# A minibinder against a Gordonibacter DNA methylase

The target is a DNA methylase from Gordonibacter sp., possibly a single domain of it.

Target sequence: MAQKFDVISELYDRACLEIITDPVKWQSFLQTAGRNFKLRFDEQFLLFIQRPDATAVLEIERWNETFERWVNKGAKGIAVFESANRSRQRLIHYFDISDTHESSHSRPVPIWNMKPEYETTVIEALKKCFR

Starting binder: GKSFSEKVEEIQKELEKYSAKKGKKKLEKVLKKMLKSKNKKLKMAYFKLAFALVMLILAGPGMPDFQDEYDDYEDEVEEVEDEFN

Here is the predicted structure of the unmutated complex.
Amino acid sequence: MAQKFDVISELYDRACLEIITDPVKWQSFLQTAGRNFKLRFDEQFLLFIQRPDATAVLEIERWNETFERWVNKGAKGIAVFESANRSRQRLIHYFDISDTHESSHSRPVPIWNMKPEYETTVIEALKKCFR
Amino acid sequence: GKSFSEKVEEIQKELEKYSAKKGKKKLEKVLKKMLKSKNKKLKMAYFKLAFALVMLILAGPGMPDFQDEYDDYEDEVEEVEDEFN
């Protein structure tokens, strides 16, 4: 039976080959990447495959420590590579804010939003290359 | 009139629009190279470079650690291109 790392790694490699031949998908990915600004390519790509509607993702420890938010019971983590080169062959798990709930001490979560003019710039470049 | 802070915001918006326009042209060039590439490895390298460029356009000049990612992907494109020469 394949280990989870091998399954995710295979999914990632196959999906990478697929996305570059599908203009709808790669344009959607680049637009989605703007919402998850600080993540590496491999992290954002795996996020896109697993949860394209995510708006703020963190590991459970960061949700707990920084925002005093708790991951909902039964929530499914978003598996990404621990390192971009996959040298350690390990996964880490992110959870979207929608899979968390507040406590009595929760802090507000800043949600980064793309400025409309920058979003338009990216979309225009994508459309122009669609010829 | 406008307060000092409002004038500063307007100037910053104009500078951001100029930077975004320059970034748009570069993104268009990278995406065109990606679409014209017949080798899947080179096509993927250009796609990663396009991703990094989108992040830089959205981040502006204040994100030096993402500039390192862009530089890494640019080097990857050069390495893959050298493989086919």

All structures here, and every gain, loss or lack of change in binding, are computed estimates rather than measurements.

## The helical face and the adjoining loop

Taken on its own, the binder substitution F47T appears to disfavor binding in the prediction. F47, on helix 2, rests against the target's I19, I20, W26, F29, L30 and F41, whereas the variant cannot be placed reliably. Threonine is probably too small and polar to fill this hydrophobic hollow.

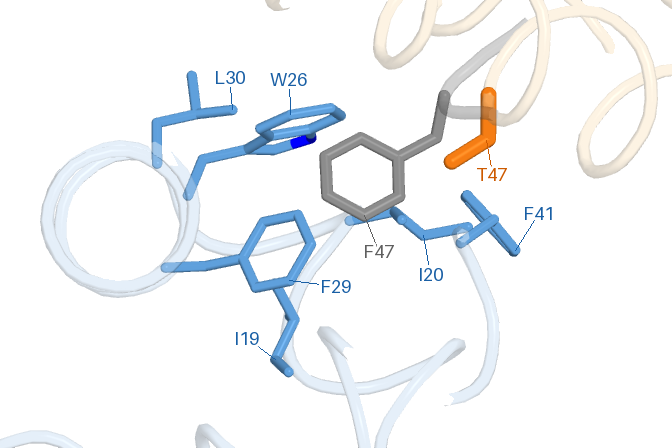
F47T beside target I20, W26, F29 and F41, with the old side chain gray, the new one orange and target residues blue. The close-ups each come from a single predicted structure, whose polar contacts are dashed; the text goes by what most predictions agree on, which may be fewer bonds.

In the L27W/K32M variant, the predicted interaction is greatly weakened. On helix 1, L27 lies against target V122 and A125, while K32 only grazes target C129. No dependable binding mode emerges. Tryptophan may be too bulky between the helices, although the substitutions are not tested separately.

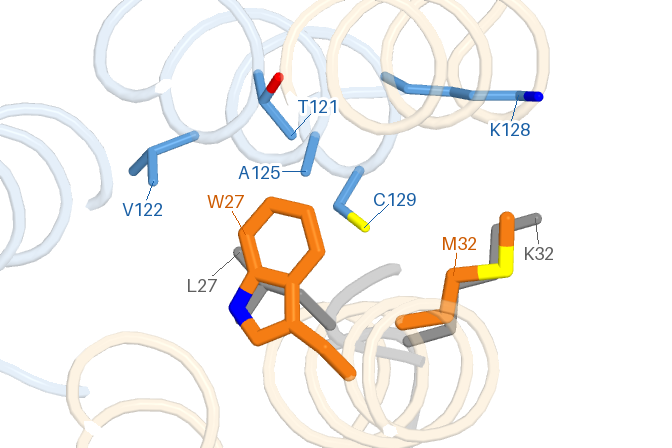
L27W/K32M laid onto the earlier design's pose, near target V122, A125 and C129.

With A20L/F66Y, the modelled interaction is reinforced. On helix 1, leucine keeps alanine's contact with target Y118 and extends to E117. In the loop, F66 only brushes target F37 and L39, but tyrosine settles against F37, K38 and L39 and hydrogen-bonds to the backbone of the latter two. Either change could be responsible, and the pair becomes the baseline.

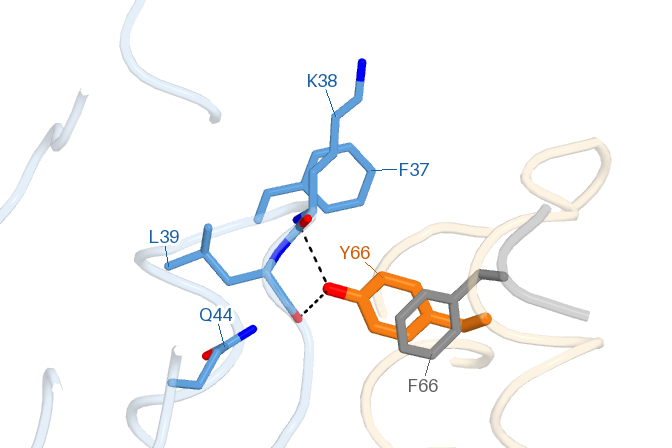
F66Y with target F37, K38, L39 and Q44.

## The end of helix 2 and the target's V122

The L58A substitution enhances predicted affinity. L58 touches target M114, Y118, E119 and V122, while alanine retains only M114. Elsewhere, contacts shift, with binder L35 moving from target W26 to F130 and binder A50 meeting W26. The smaller residue may let the helices settle differently. L58A is carried forward.

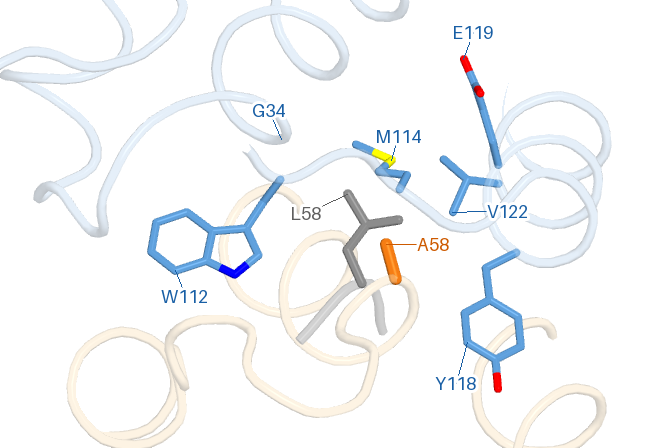
L58A with target M114, Y118, E119 and V122.

By itself, A59Q appears to disfavor binding in the model. Both residues at this loop position merely skim target Y118, so local contacts do not explain the result. A salt bridge between binder E69 and target K38 disappears, which may contribute.

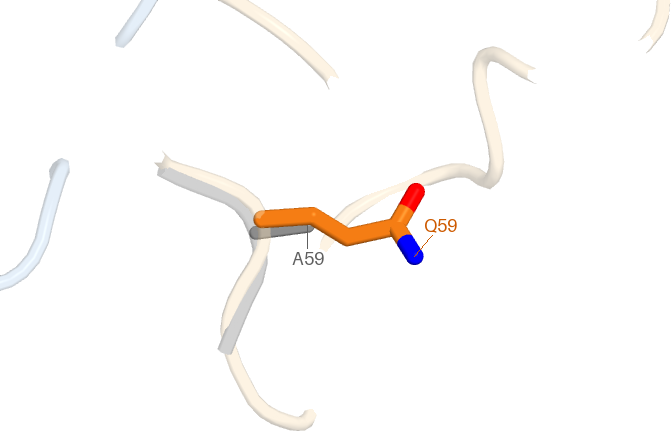
A59Q, with no target residue close enough to be drawn.

In the K24Q/V54A/A59Q variant, the computed interaction is strengthened. Q24 gives up lysine's salt bridge to target E124, but keeps T121 and adds A125. A54 touches target L30 and V122 just as valine does, and Q59 remains peripheral. Binder L31 and I57 gain contacts with target A125 and V122, respectively, suggesting a closer fit. Since A59Q alone is unfavorable, the benefit probably involves the other substitutions. All three enter the baseline.

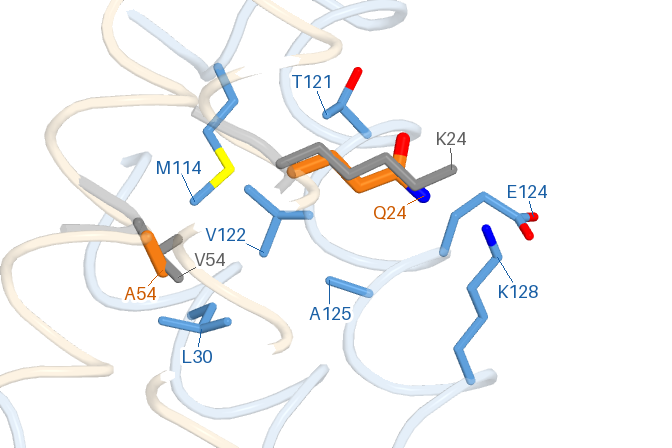
K24Q and V54A with target L30, T121, V122, E124 and A125.

## Around the target's I20 and W26

Due to M34F/I57R, the predicted interaction is severely undermined. In the baseline, M34 on helix 1 contacts target I20 and W26, and I57 on helix 2 contacts target T121 and V122. The variant has no reliable placement. A rigid ring may fit worse than flexible methionine, or arginine's charge may be unwelcome beside V122.

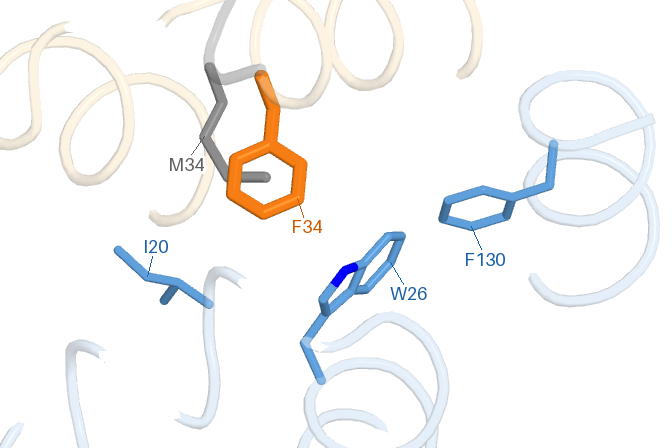
M34F with target I20, W26 and F130.

The L31K/K40R/A54D combination sharply reduces predicted affinity and leaves the binding mode uncertain. L31 nestles among target W26, A125, L126 and C129, A54 faces target L30 and V122, and K40 has no consistent partner. The likeliest cost is burying charges at 31 and 54, where they would shed water for largely nonpolar surroundings.

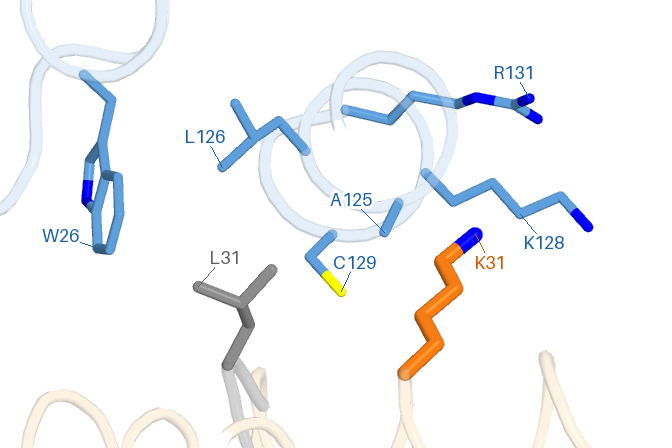
L31K laid onto the earlier design's pose, near target W26, A125, L126 and C129.

Taken together, M34Y/K43F appears to disfavor binding strongly, with no convincing complex predicted. M34 and K43, the latter on helix 2, both lean on target I20, where two rings may be too crowded. Both variants with an aromatic residue at 34 fare badly, though neither isolates it.

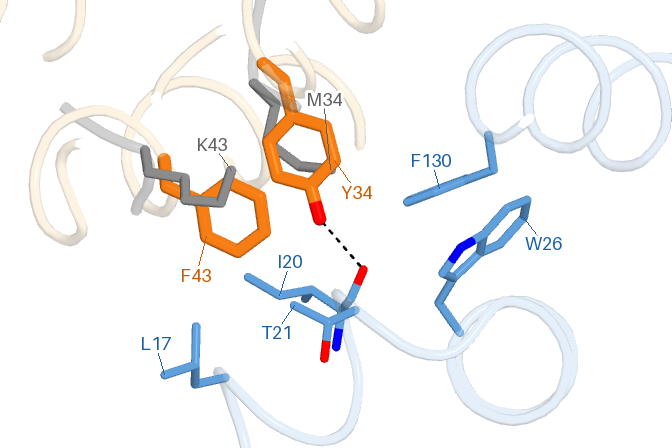
M34Y/K43F with target L17, I20 and W26.

## Along helices 1 and 2 and into the loop

In the Q24T/G60V variant, the modelled interaction is much weaker. T24 keeps target T121 but loses A125, as does binder L31. Valine shifts loop position 60 from a glancing contact with target Y118 to equally faint ones with N113 and M114. Branching next to the backbone may suit neither the helix nor a loop position held by glycine.

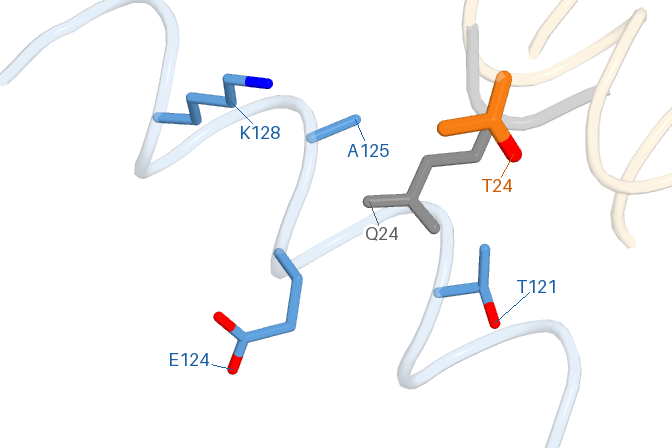
Q24T with target T121, E124 and A125.

With L31I, the predicted interaction is badly undermined. Isoleucine keeps target L126 and C129 but loses W26 and A125. Farther away, binder P64 and Y66 lose contact with target K38, and Y66 loses a hydrogen bond to target Q44. Since the two side chains are isomers, shape seems to matter here beyond hydrophobicity.

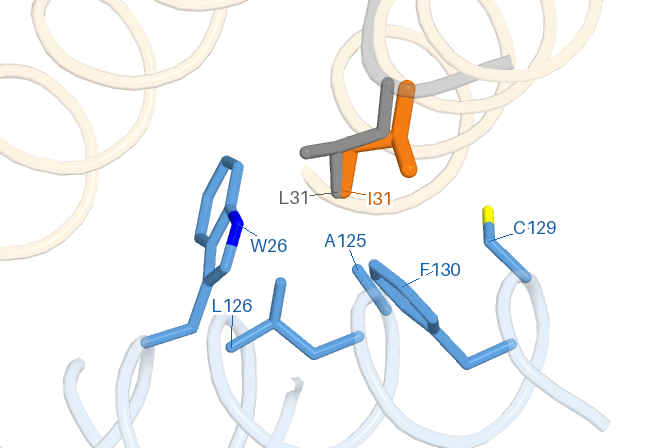
L31I with target W26, A125, L126 and C129.

The L35K/F51Y/Q59Y combination greatly reduces computed affinity. K35 hydrogen-bonds to the backbone of target C129 but gives up leucine's contact with F130. Y51 retains target F29, L30 and F41 while losing A33 and Q44. Y59 reaches target G34, F37 and M114, bonding to the G34 backbone. These gains may not repay the cost of putting polar groups at the nonpolar positions 35 and 51.

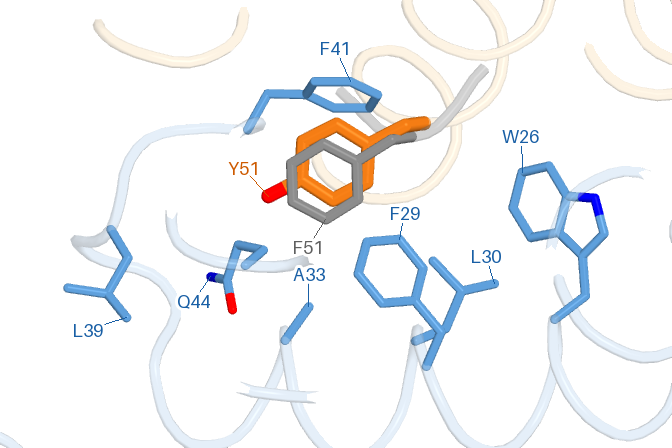
F51Y with target F29, L30, A33, F41 and Q44.

As a pair, A50L/A54N appears to disfavor binding heavily in the prediction, and no trustworthy pose is found. These helix 2 alanines face the target closely, A50 at W26 and A54 at L30 and V122. Leucine may overfill its space, while asparagine, like aspartate earlier, brings polarity to a greasy surface.

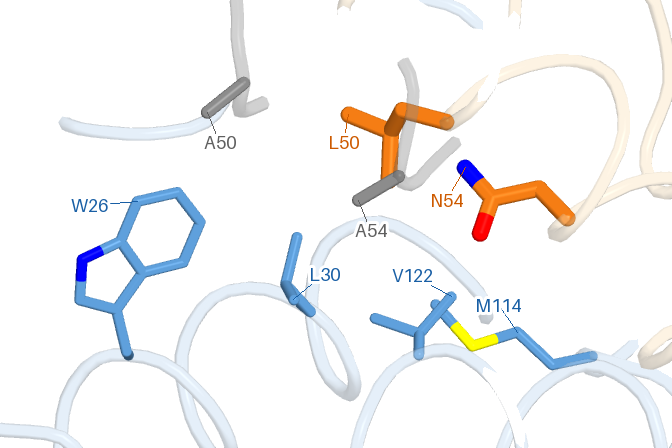
A50L/A54N laid onto the earlier design's pose, near target W26, L30 and V122.

In the I57M/G60M/P64W variant, the predicted interaction is markedly weakened. M57 keeps target V122 but loses T121, and M60 finds no stable partner. P64 rests on target K38 and W112, whereas tryptophan makes no lasting contact. Replacing both glycine and proline may reshape the loop, although the blame cannot be divided.

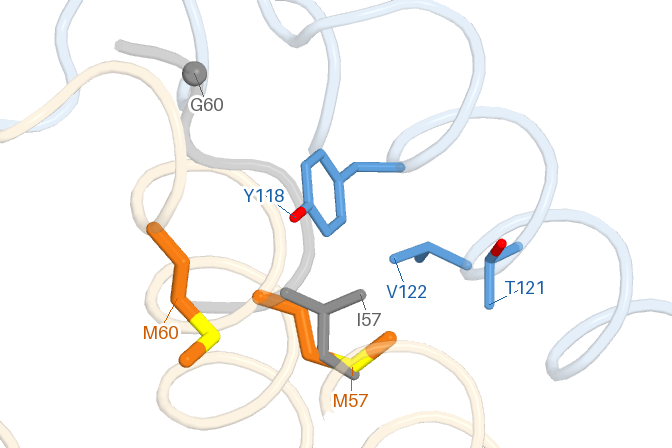
I57M and G60M with target Y118, T121 and V122.

## From the target's M114 to C129 and F41

Due to I11V/A58L, the modelled interaction is reinforced. Position 11 on helix 1 makes no persistent target contact with either residue. The restored L58 adds target Y118, E119 and V122 to M114, and binder F47 gains target C16. Because removing this leucine helps earlier, its value may depend on context. Position 54, one turn away, is now alanine and could leave it more room, but I11V may also contribute. This pair joins the baseline.

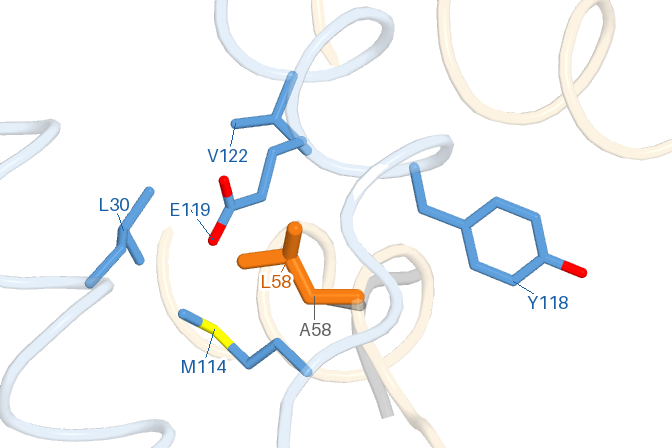
A58L with target M114, Y118, E119 and V122.

The L31I/D65P combination strongly reduces predicted affinity. I31 now touches only target C129. In the loop, D65 makes a backbone hydrogen bond to target K38, while proline, which has no amide hydrogen, makes no steady contact. Binder M63 also loses target G34 and M114. Given the earlier result, L31I could account for much of the drop.

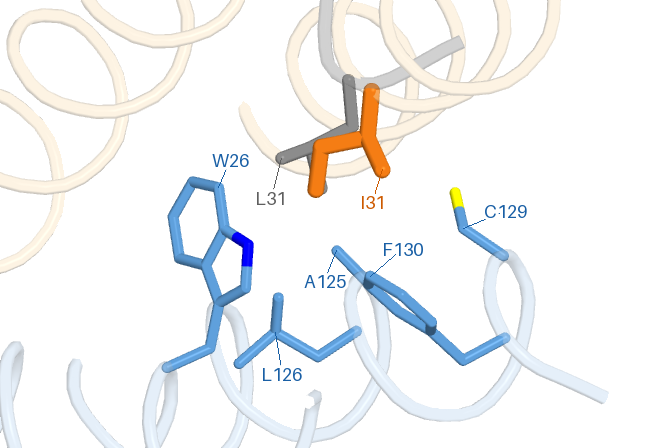
L31I with target W26, A125, L126 and C129.

Taken on its own, Y73F appears to disfavor binding strongly in the model. The ring on helix 3 still lies against target F41, but the hydrogen bond to that residue's backbone is gone. Binder M63 loses target G34 and M114, and binder L58 loses target Y118. The hydroxyl plausibly anchors this side of the binder.

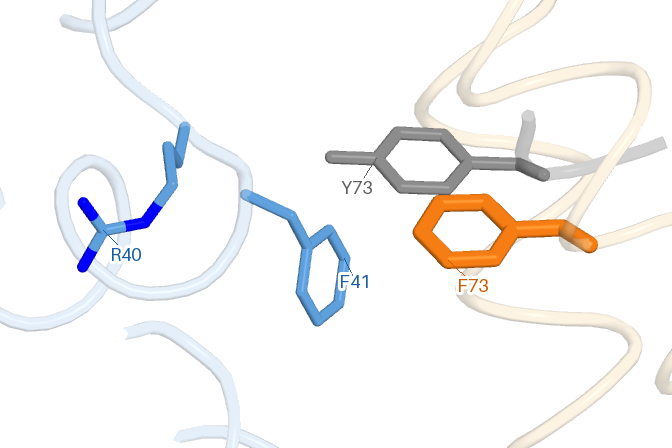
Y73F with target R40 and F41.

In the L31I/Y73F variant, the predicted interaction is again far weaker. I31 loses target W26 and A125, and F73 lacks the bond to the target's F41 backbone. New contacts, including binder M44 with target I20, evidently do not compensate for two individually unfavorable substitutions.

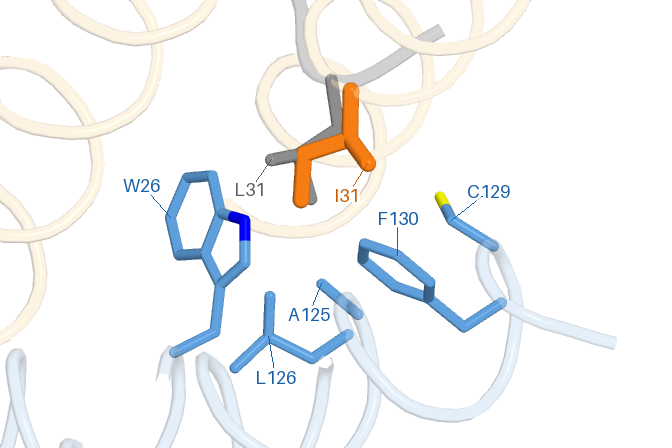
L31I with target W26, L126, C129 and F130.

## The interface as a whole

The best design carries I11V/A20L/K24Q/V54A/A59Q/F66Y, with leucine back at 58. It is predicted to bind far better than the starting binder, through a confidently modelled interface.

Final binder: GKSFSEKVEEVQKELEKYSLKKGQKKLEKVLKKMLKSKNKKLKMAYFKLAFALAMLILQGPGMPDYQDEYDDYEDEVEEVEDEFN

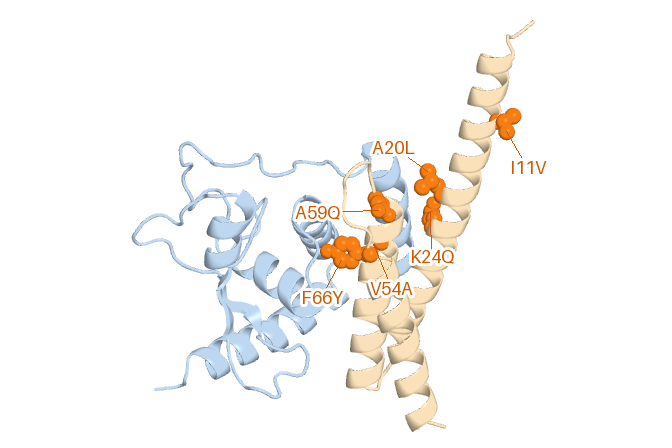
The final complex, with the target pale blue, the binder pale orange and side chains that differ from the start as orange spheres.

The predictions favor a closely fitted hydrophobic core. Binder position 47 wants a large nonpolar ring against target I20, W26 and F41, and position 31 wants leucine rather than isoleucine against target W26, A125, L126 and C129. Less directly, the combined substitutions support keeping binder L27, M34, L35, F51 and I57, with small residues at 50 and 54. Leucine at 58 covers target M114 and V122, but its benefit seems to depend on the surrounding sequence.

At the rim, the predictions favor tyrosine at binder position 73, bonded to the target's F41 backbone. The best design also has Y66 bonded to target Q44, binder D65 and E69 engaging target K38, and binder L20 and Q24 against target Y118 and T121, though none is tested alone. The changes to avoid are charged or polar groups in the core, added bulk at binder positions 27, 34 and 50, and, more tentatively, replacing the loop's G60, P64 or D65.